# Editing an antibody against a stress-response A/B barrel protein

The target is a stress-response A/B barrel domain-containing protein from Mycosphaerellaceae.

Target sequence: MTTVRVTAFKVTNDADIDTMLDAYKLLAKENQKHGQRYILDVKAFREIGAQYNQGYNCVAVTQFQSAEDMKFYDEECPAHKKLKETGKGKVGPPLILFGES

Starting antibody Fv, numbered sequentially along each chain: VH: QVQLVQSGAEVKKPGSSVKVSCKASGGTFSDSRISWVRQAPGQGLEWMGGIDTDWVYLNYAQKFQGRVTITADESTSTAYMELSSLRSEDTAVYYCARSGTEYDEDTGTYKRDGAIWGQGTTVTVSS VL: QSALTQPASVSASPGQSITISCTGTSSDILYYGFISWYQQHPGKAPKLLIFDDKKRSSGVSHRFSGSKSGNTASLTISGLQAEDEADYYCSSSFFGIMMVFGTGTKVTVL

The two are predicted to dock like this:
């Protein structure tokens, strides 16, 4: 059983959406736990359903093997810290949803 | 050592609002997670919501959604919790709690410290 | 709301050991969360004893230990002393963004 995390952003300036998408590409490449990549999947996309999206214009989907890996992601991961720094000042508080798959 | 100092006790009438402050000293709010927890007389601890100052994550317990507003001001190292439409059952001690992270060169990762708590702020709602 | 369930009270004599359980209403609450334990004496703010499931906070006696197995977390107090008489709460910061508290356990030293 894995954990799926959906993070939706209200990106203030439309041009910063590509900045956020690039930050998730970098996260996919650089995430490491004990020298090994640990995030099972990282997808991010520009939301295209405009009138249905309630202002959430950028969406990321990340998948983790375990709760422990998601704890590491939130608390200890330098790649996630870098992503958060990139987004600071560009996004409002995200909507974060969790599921199992 | 970071210490949290909260604003003083408040006596409020039903229907009004209260805003409690929580100031950190001996450090900053950067890389901080601030939670607000209340305790009614003779009752257990109840999480109200929290804010993550590294990323503007802001979460409210469903029970308080729509009545609570949590903010933080990094320049003054102060967090705030405002509760509106007060009722007698909102009479409680309100606590803030903070934890932070530091980079650990030995592991190449960040490590969380343990949470510290403010002294509590008594809010009494009575007519 | 989903709560963490604790026994309402536990009592024992000085020198004995006690264990306080903390059980999630579903397995997801404890599996996906950091577990902490707090001690609270009457009229005082809670004091952190254990965080990250089993890490003891600075200055906390080695008589306190935490564990987690399956859908249950436990706080063990060995060598029970009169000053350990207090309320004890578990909490989980599950999914890294939300926090829940247990129902609380009153410990009485006989």
């Amino acid at each position: 059983m894995t954990t799926v995390r959906v993070t939706a952003f209200k990106v203030t300036n439309d041009a910063d959406i590509d900045t956020m998408l690039d930050a998730y590409k970098l996260l996919a490449k650089e995430n490491q736990k004990h020298g090994q990549r640990y995030i099972l999947d990282v997808k991010a996309f520009r939301e295209i359903g405009a009138q249905y999206n309630q202002g959430y214009n950028c969406v990321a989907v990340t998948q983790f093997q375990s709760a422990e890996d998601m704890k590491f992601y939130d608390e200890e991961c330098p790649a996630h810290k870098k992503l958060k720094e990139t987004g600071k000042g560009k996004v409002g508080p995200p909507l974060i949803l969790f599921g199992e798959s | 050592q970071v210490q949290l100092v909260q604003s003083g006790a408040e006596v409020k009438k039903p229907g009004s609002s209260v805003k409690v402050s929580c100031k950190a000293s001996g450090g900053t709010f950067s890389d901080s997670r601030i939670s607000w927890v209340r305790q009614a007389p003779g009752q257990g601890l109840e999480w109200m919501g929290g804010i993550d100052t590294d990323w503007v994550y802001l979460n409210y317990a469903q029970k308080f959604q729509g009545r609570v507003t949590i903010t933080a001001d990094e320049s003054t190292s102060t967090a705030y919790m405002e509760l509106s439409s007060l009722r007698s059952e909102d009479t409680a001690v309100y606590y803030c709690a903070r934890s932070g992270t530091e980079y650990d060169e030995d592991t190449g990762t960040y490590k969380r410290d343990g949470a510290i708590w403010g002294q509590g702020t008594t809010v009494t709602v009575s007519s | 709301q989903s709560a963490l369930t604790q026994p309402a009270s536990v009592s024992a004599s000085p020198g004995q050991s006690i264990t306080i359980s903390c059980t999630g209403t579903s397995s997801d609450i404890l599996y996906y969360g950091f577990i902490s334990w707090y001690q609270q004496h009457p009229g005082k703010a809670p004091k952190l004893l254990i965080f990250d499931d089993k890490k003891r906070s600075s200055g906390v006696s080695h008589r306190f230990s935490g564990s987690k197995s399956g859908n249950t977390a436990s706080l063990t107090i060995s060598g029970l002393q009169a000053e350990d008489e207090a309320d004890y709460y578990c909490s989980s910061s599950f999914f890294g963004i939300m926090m829940v508290f247990g129902t609380g356990t009153k410990v009485t030293v006989l």

All structures and binding effects here are computed predictions, not measurements.

## Heavy T109Y + light F95L

Is heavy T109Y + light F95L a gain, a loss or a wash against the starting design?

Result: A predicted gain, making this design the reference. Heavy Tyr109 keeps threonine's contacts with target Phe72 and Glu76, adds Pro78 and hydrogen-bonds to the His34 backbone. Light Leu95 retains target Phe98 but loses Met70. Tyrosine's longer reach plausibly helps, though neither edit is tested alone.

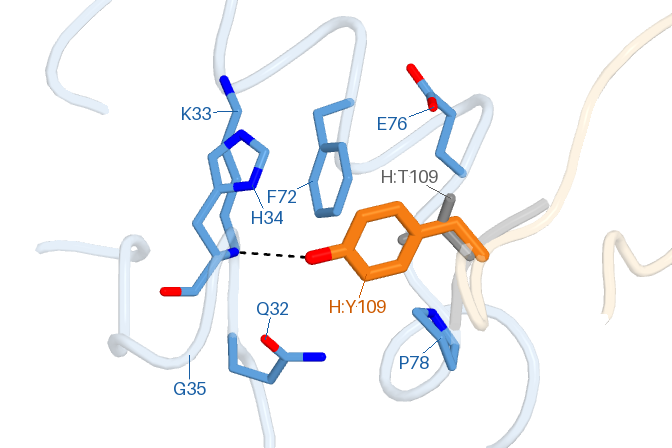
Heavy T109Y, old side chain gray and new orange, with target residues including His34, Phe72, Glu76 and Pro78 in blue. These views use one predicted model apiece and draw its polar contacts as dashes; a bond that most other predictions lack is treated as absent in the text.

## Heavy Y57T+R112N + light L95F

What verdict would you give heavy Y57T+R112N + light L95F?

Result: Unfavourable; predicted binding goes down. Heavy Asn112 replaces a salt bridge to target Glu75 with a hydrogen bond, and heavy Thr57 loses tyrosine's packing against target Pro94 and Ile96. Light Phe95 adds target Ala67 and Met70, apparently without compensating.

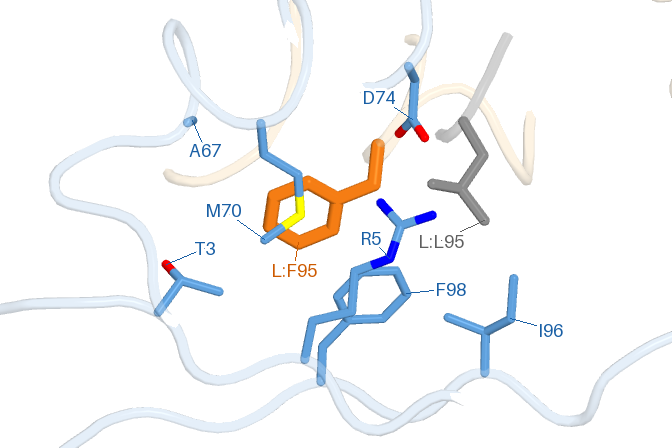
Light L95F with target Ala67, Met70 and Phe98.

## Heavy Y109V+Y110L

Does heavy Y109V+Y110L sacrifice binding strength?

Result: Yes, predicted strength falls. The pose shifts, and although both new residues form backbone hydrogen bonds with target Glu76, the tyrosines' packing across Phe72, Glu76, Pro78 and Lys81 disappears. Smaller aliphatic side chains seem unable to cover this patch.

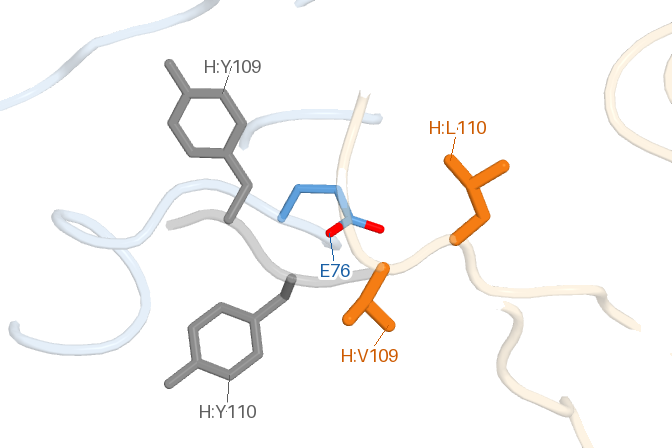
Heavy Y109V+Y110L near target Glu76, with the old binder overlaid on the new pose.

## Heavy D54E + light F94H

Is the heavy D54E + light F94H design a stronger binder?

Result: No, it is predicted to be weaker. Heavy Glu54 keeps the salt bridge to target Lys81 but trades Lys88 for Lys84. Light His94 loses phenylalanine's contact with target Phe98, and heavy Trp55 loses target Met20 and Val91. Reduced hydrophobic packing may be the cost.

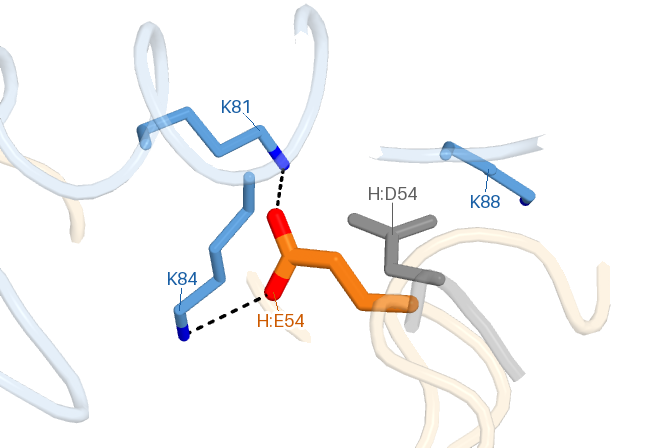
Heavy D54E with target Lys81, Lys84 and Lys88.

## Heavy Y110N + light F34E

Which binds more strongly, heavy Y110N + light F34E or the reference?

Result: The reference, by a wide predicted margin. There, heavy Tyr110 lies against target Glu76, Pro78 and Lys81, and light Phe34 against target Lys71. The new design cannot be placed reliably, so blaming the missing rings is an inference.

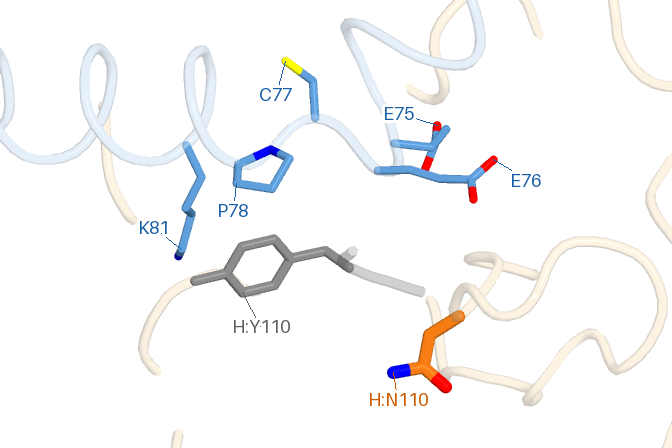
Heavy Y110N overlaid on the reference pose, near target Glu76, Pro78 and Lys81.

## Heavy Y109W+R112V + light F94L

What happens to binding with heavy Y109W+R112V + light F94L?

Result: Predicted binding decreases sharply. The edits remove heavy Tyr109's hydroxyl, the heavy Arg112 charge that pairs with target Glu75, and the light Phe94 ring that meets target Phe98. No dependable pose emerges to show which matters.

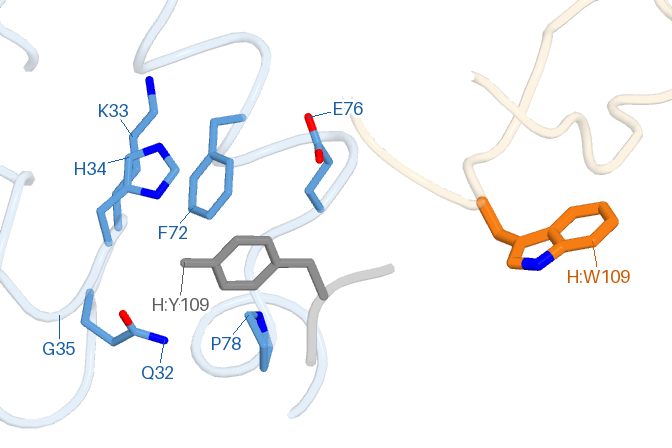
Heavy Y109W overlaid on the reference pose, near target His34, Phe72 and Pro78.

## Heavy R33Q+Y109L

A quick check on heavy R33Q+Y109L: gain, loss or wash?

Result: A predicted loss. Heavy Gln33 gives up arginine's salt bridge to target Glu75 and hydrogen bond to the Asp74 backbone. Heavy Leu109 still touches target Phe72 and Pro78 but loses Glu76 and the His34 hydrogen bond. Polar contacts appear to matter alongside packing.

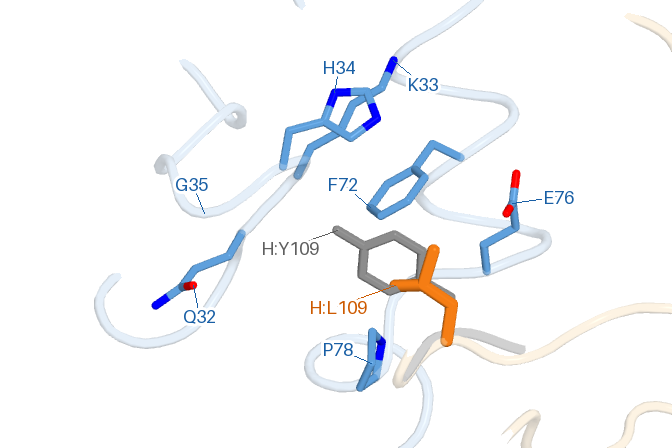
Heavy Y109L with target His34, Phe72, Glu76 and Pro78.

## Heavy Y109S + light F94D

How would you judge heavy Y109S + light F94D?

Result: Very unfavourable; computed binding drops steeply. The pose is uncertain, but heavy Ser109 is probably too short to span target Phe72 and Pro78, while light Asp94 puts a charge where a ring meets target Phe98 in the reference.

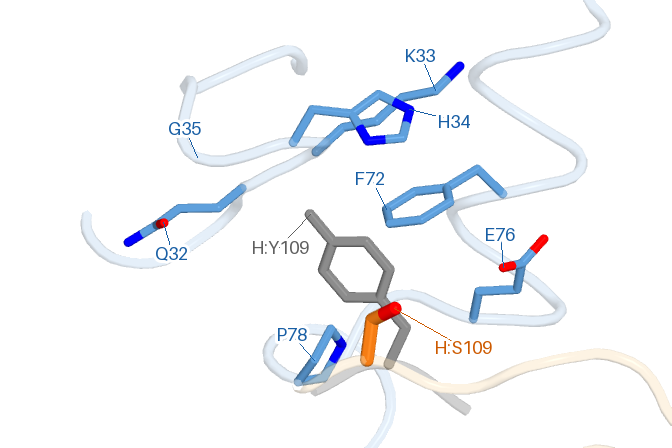
Heavy Y109S with target His34, Phe72 and Pro78.

## Heavy T53S+W55A

Does heavy T53S+W55A cost binding strength?

Result: Yes, a great deal is predicted to be lost. In the reference, heavy Thr53 only grazes target Lys88, whereas heavy Trp55 nestles among target Phe9, Met20, Leu83, Lys84, Val91 and Pro94. Alanine would probably leave this largely hydrophobic pocket empty, though no trustworthy pose confirms it.

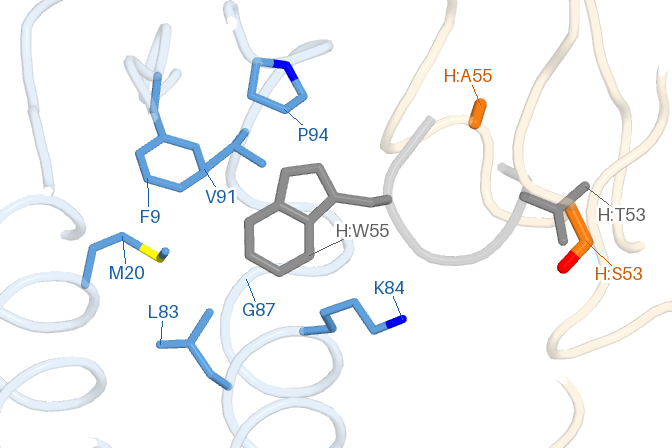
Heavy T53S+W55A overlaid on the reference pose, near target Phe9, Leu83, Val91 and Pro94.

## Heavy Y109K + light L95F

Does heavy Y109K + light L95F make a stronger binder?

Result: No, it is modelled as weaker. Light Phe95 regains target Met70, but heavy Lys109 keeps none of tyrosine's contacts. Even with target Glu76 nearby, a flexible positive side chain seems a poor substitute for the ring.

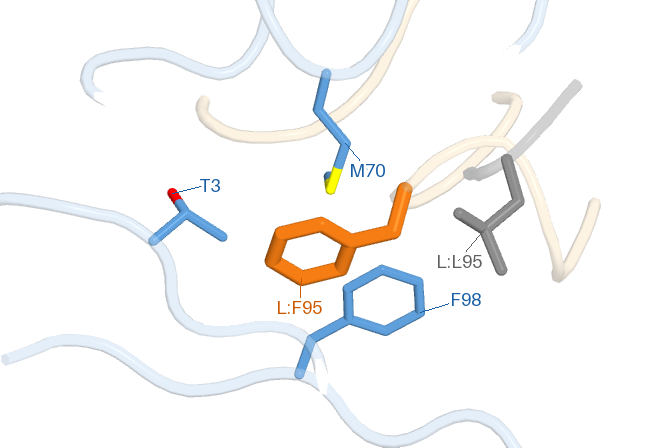
Light L95F near target Met70 and Phe98, with the old binder overlaid on the new pose.

## Heavy V56I+Y110F + light G96Y

How does heavy V56I+Y110F + light G96Y rank against the reference?

Result: The reference is predicted to bind more strongly. Heavy Phe110 preserves tyrosine's contacts, and light Tyr96 adds a hydrogen bond to target Lys71 and packing against Asp74 and Glu75. Heavy Ile56 loses only a faint touch on target Pro93. These local changes do not explain the decline, though salt bridges to target Lys84 and Lys88 disappear elsewhere.

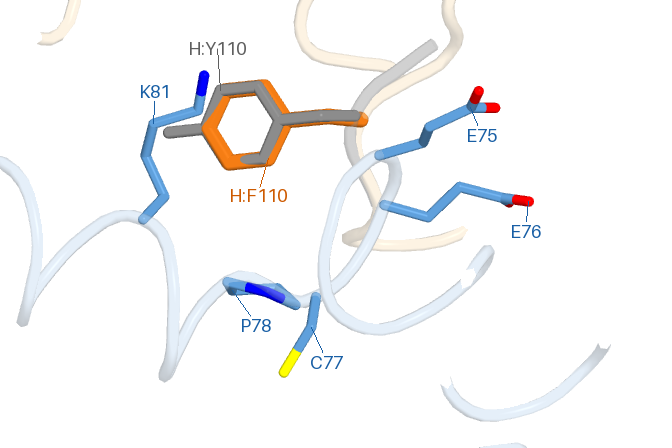
Heavy Y110F with target Glu76, Pro78 and Lys81.

## Heavy V56G+T101I

If heavy V56G+T101I is introduced, what happens to binding?

Result: Predicted binding increases, and this design becomes the reference. Before and after, heavy positions 56 and 101 merely brush target Pro93 and Glu75, respectively. Heavy Asp54 gains packing against target Lys84 but loses its Lys88 salt bridge. The contacts offer no clear explanation.

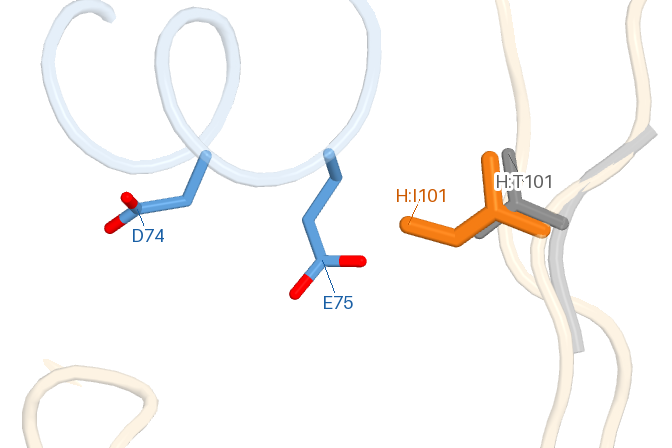
Heavy T101I with target Asp74 and Glu75.

## Heavy D54S+G108A+Y110E

Gain, loss or wash for heavy D54S+G108A+Y110E?

Result: A large predicted loss. Heavy Ser54 forfeits the salt bridge to target Lys84, and heavy Ala108 loses a marginal contact with target Pro78. Heavy Glu110 loses tyrosine's packing and backbone hydrogen bond, perhaps partly through repulsion from target Glu75 and Glu76.

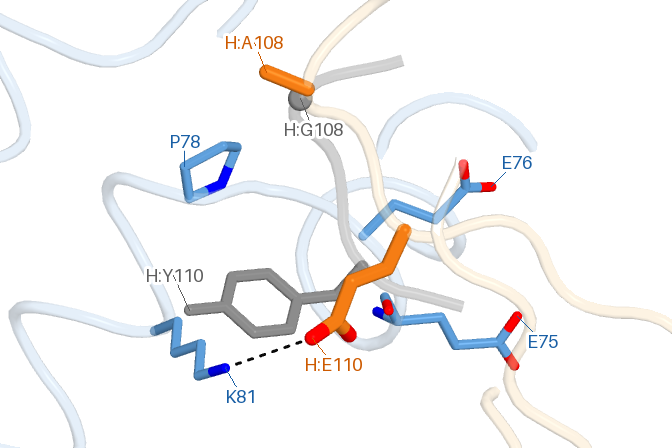
Heavy G108A+Y110E with target Glu75, Glu76, Pro78 and Lys81.

## Heavy F29Y+Y57T+S99R

What is your verdict on heavy F29Y+Y57T+S99R?

Result: Highly favourable; predicted binding rises greatly, and this design becomes the reference. Where serine has no stable contact, heavy Arg99 forms salt bridges with target Asp74 and Glu75, despite lying near Lys81. Heavy Tyr29 just reaches target Lys81, and heavy Thr57 loosens contact with target Pro94. Charge pairing is the likeliest explanation, although S99R is not tested alone.

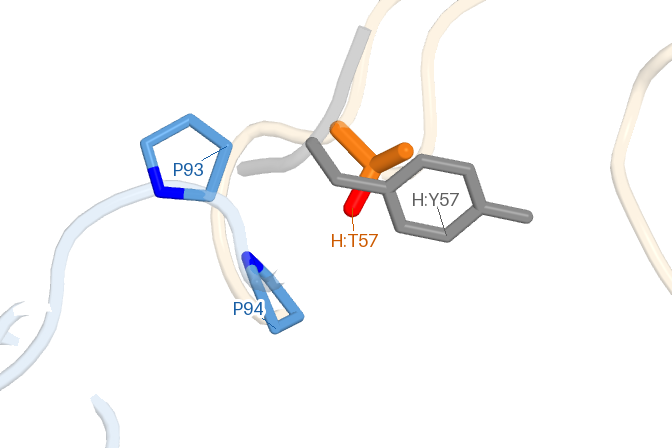
Heavy Y57T with target Pro93 and Pro94.

## Heavy L58T + light Y31S

Does heavy L58T + light Y31S give up binding strength?

Result: Yes, modelled strength declines. Neither position holds a stable target contact before or after, and the interface gains polar contacts elsewhere, so the loss remains unexplained.

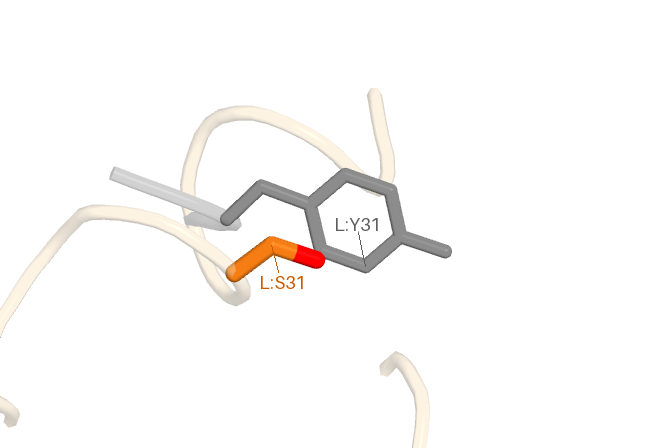
Light Y31S, with no target residue close enough to show.

## Heavy S32F+I34V + light I35V

Is heavy S32F+I34V + light I35V a stronger binder?

Result: No, it is predicted to be far weaker. None of these residues, old or new, engages the target steadily. Yet heavy Arg99 loses its salt bridge to target Asp74, and heavy Trp55 and Arg112 lose hydrogen bonds to target Lys84 and Glu76, respectively. Altered packing within the antibody may displace its binding loops.

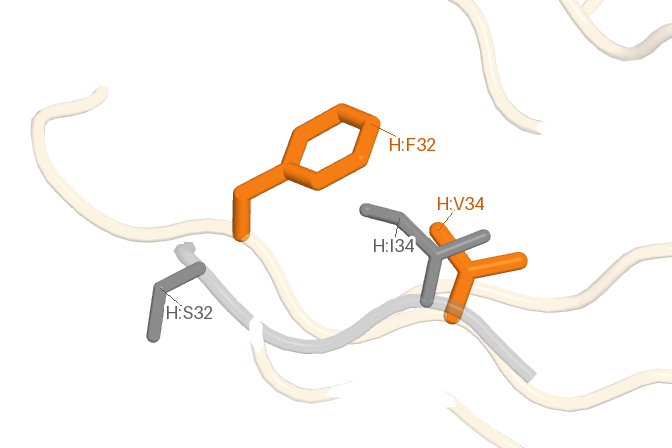
Heavy S32F+I34V, with no target residue near enough to draw.

## What does this target want from a binder?

The best design carries heavy F29Y+V56G+Y57T+S99R+T101I+T109Y + light F95L and is predicted to bind far better than the start.

Final sequence: VH: QVQLVQSGAEVKKPGSSVKVSCKASGGTYSDSRISWVRQAPGQGLEWMGGIDTDWGTLNYAQKFQGRVTITADESTSTAYMELSSLRSEDTAVYYCARRGIEYDEDTGYYKRDGAIWGQGTTVTVSS VL: QSALTQPASVSASPGQSITISCTGTSSDILYYGFISWYQQHPGKAPKLLIFDDKKRSSGVSHRFSGSKSGNTASLTISGLQAEDEADYYCSSSFLGIMMVFGTGTKVTVL

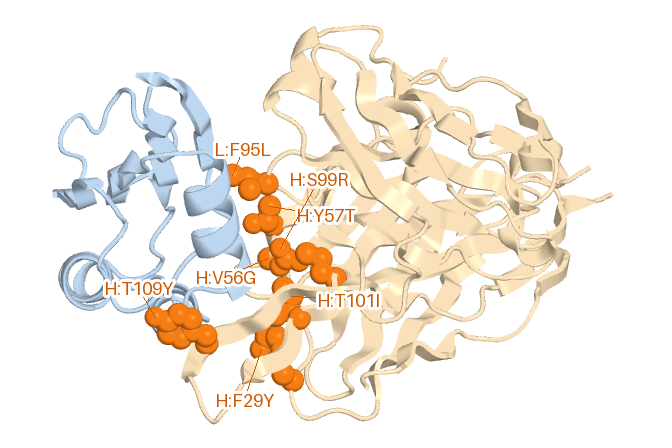
The final complex, target pale blue and binder pale orange, with side chains that differ from the start as orange spheres.

The predictions, all from combined edits, favor large rings at the main packing sites. Heavy Trp55 occupies the pocket around target Phe9, Leu83 and Val91, while heavy Tyr109 and Tyr110 cover target Phe72, Glu76, Pro78 and Lys81 and hydrogen-bond to the target backbone. Light Phe94 and Leu95 supply hydrophobic contact with target Met70 and Phe98, and light Phe34 rests against target Ala67 and Lys71.

They also favor complementary charges: arginines at heavy 33, 99 and 112 facing target Asp74 and Glu75, and aspartate at heavy 54 facing target Lys84.

They disfavor designs that replace those rings with small or charged side chains, remove the arginines, or put an acid at heavy 110. Positions without direct contacts also deserve caution, since edits confined to them can sharply weaken predicted binding.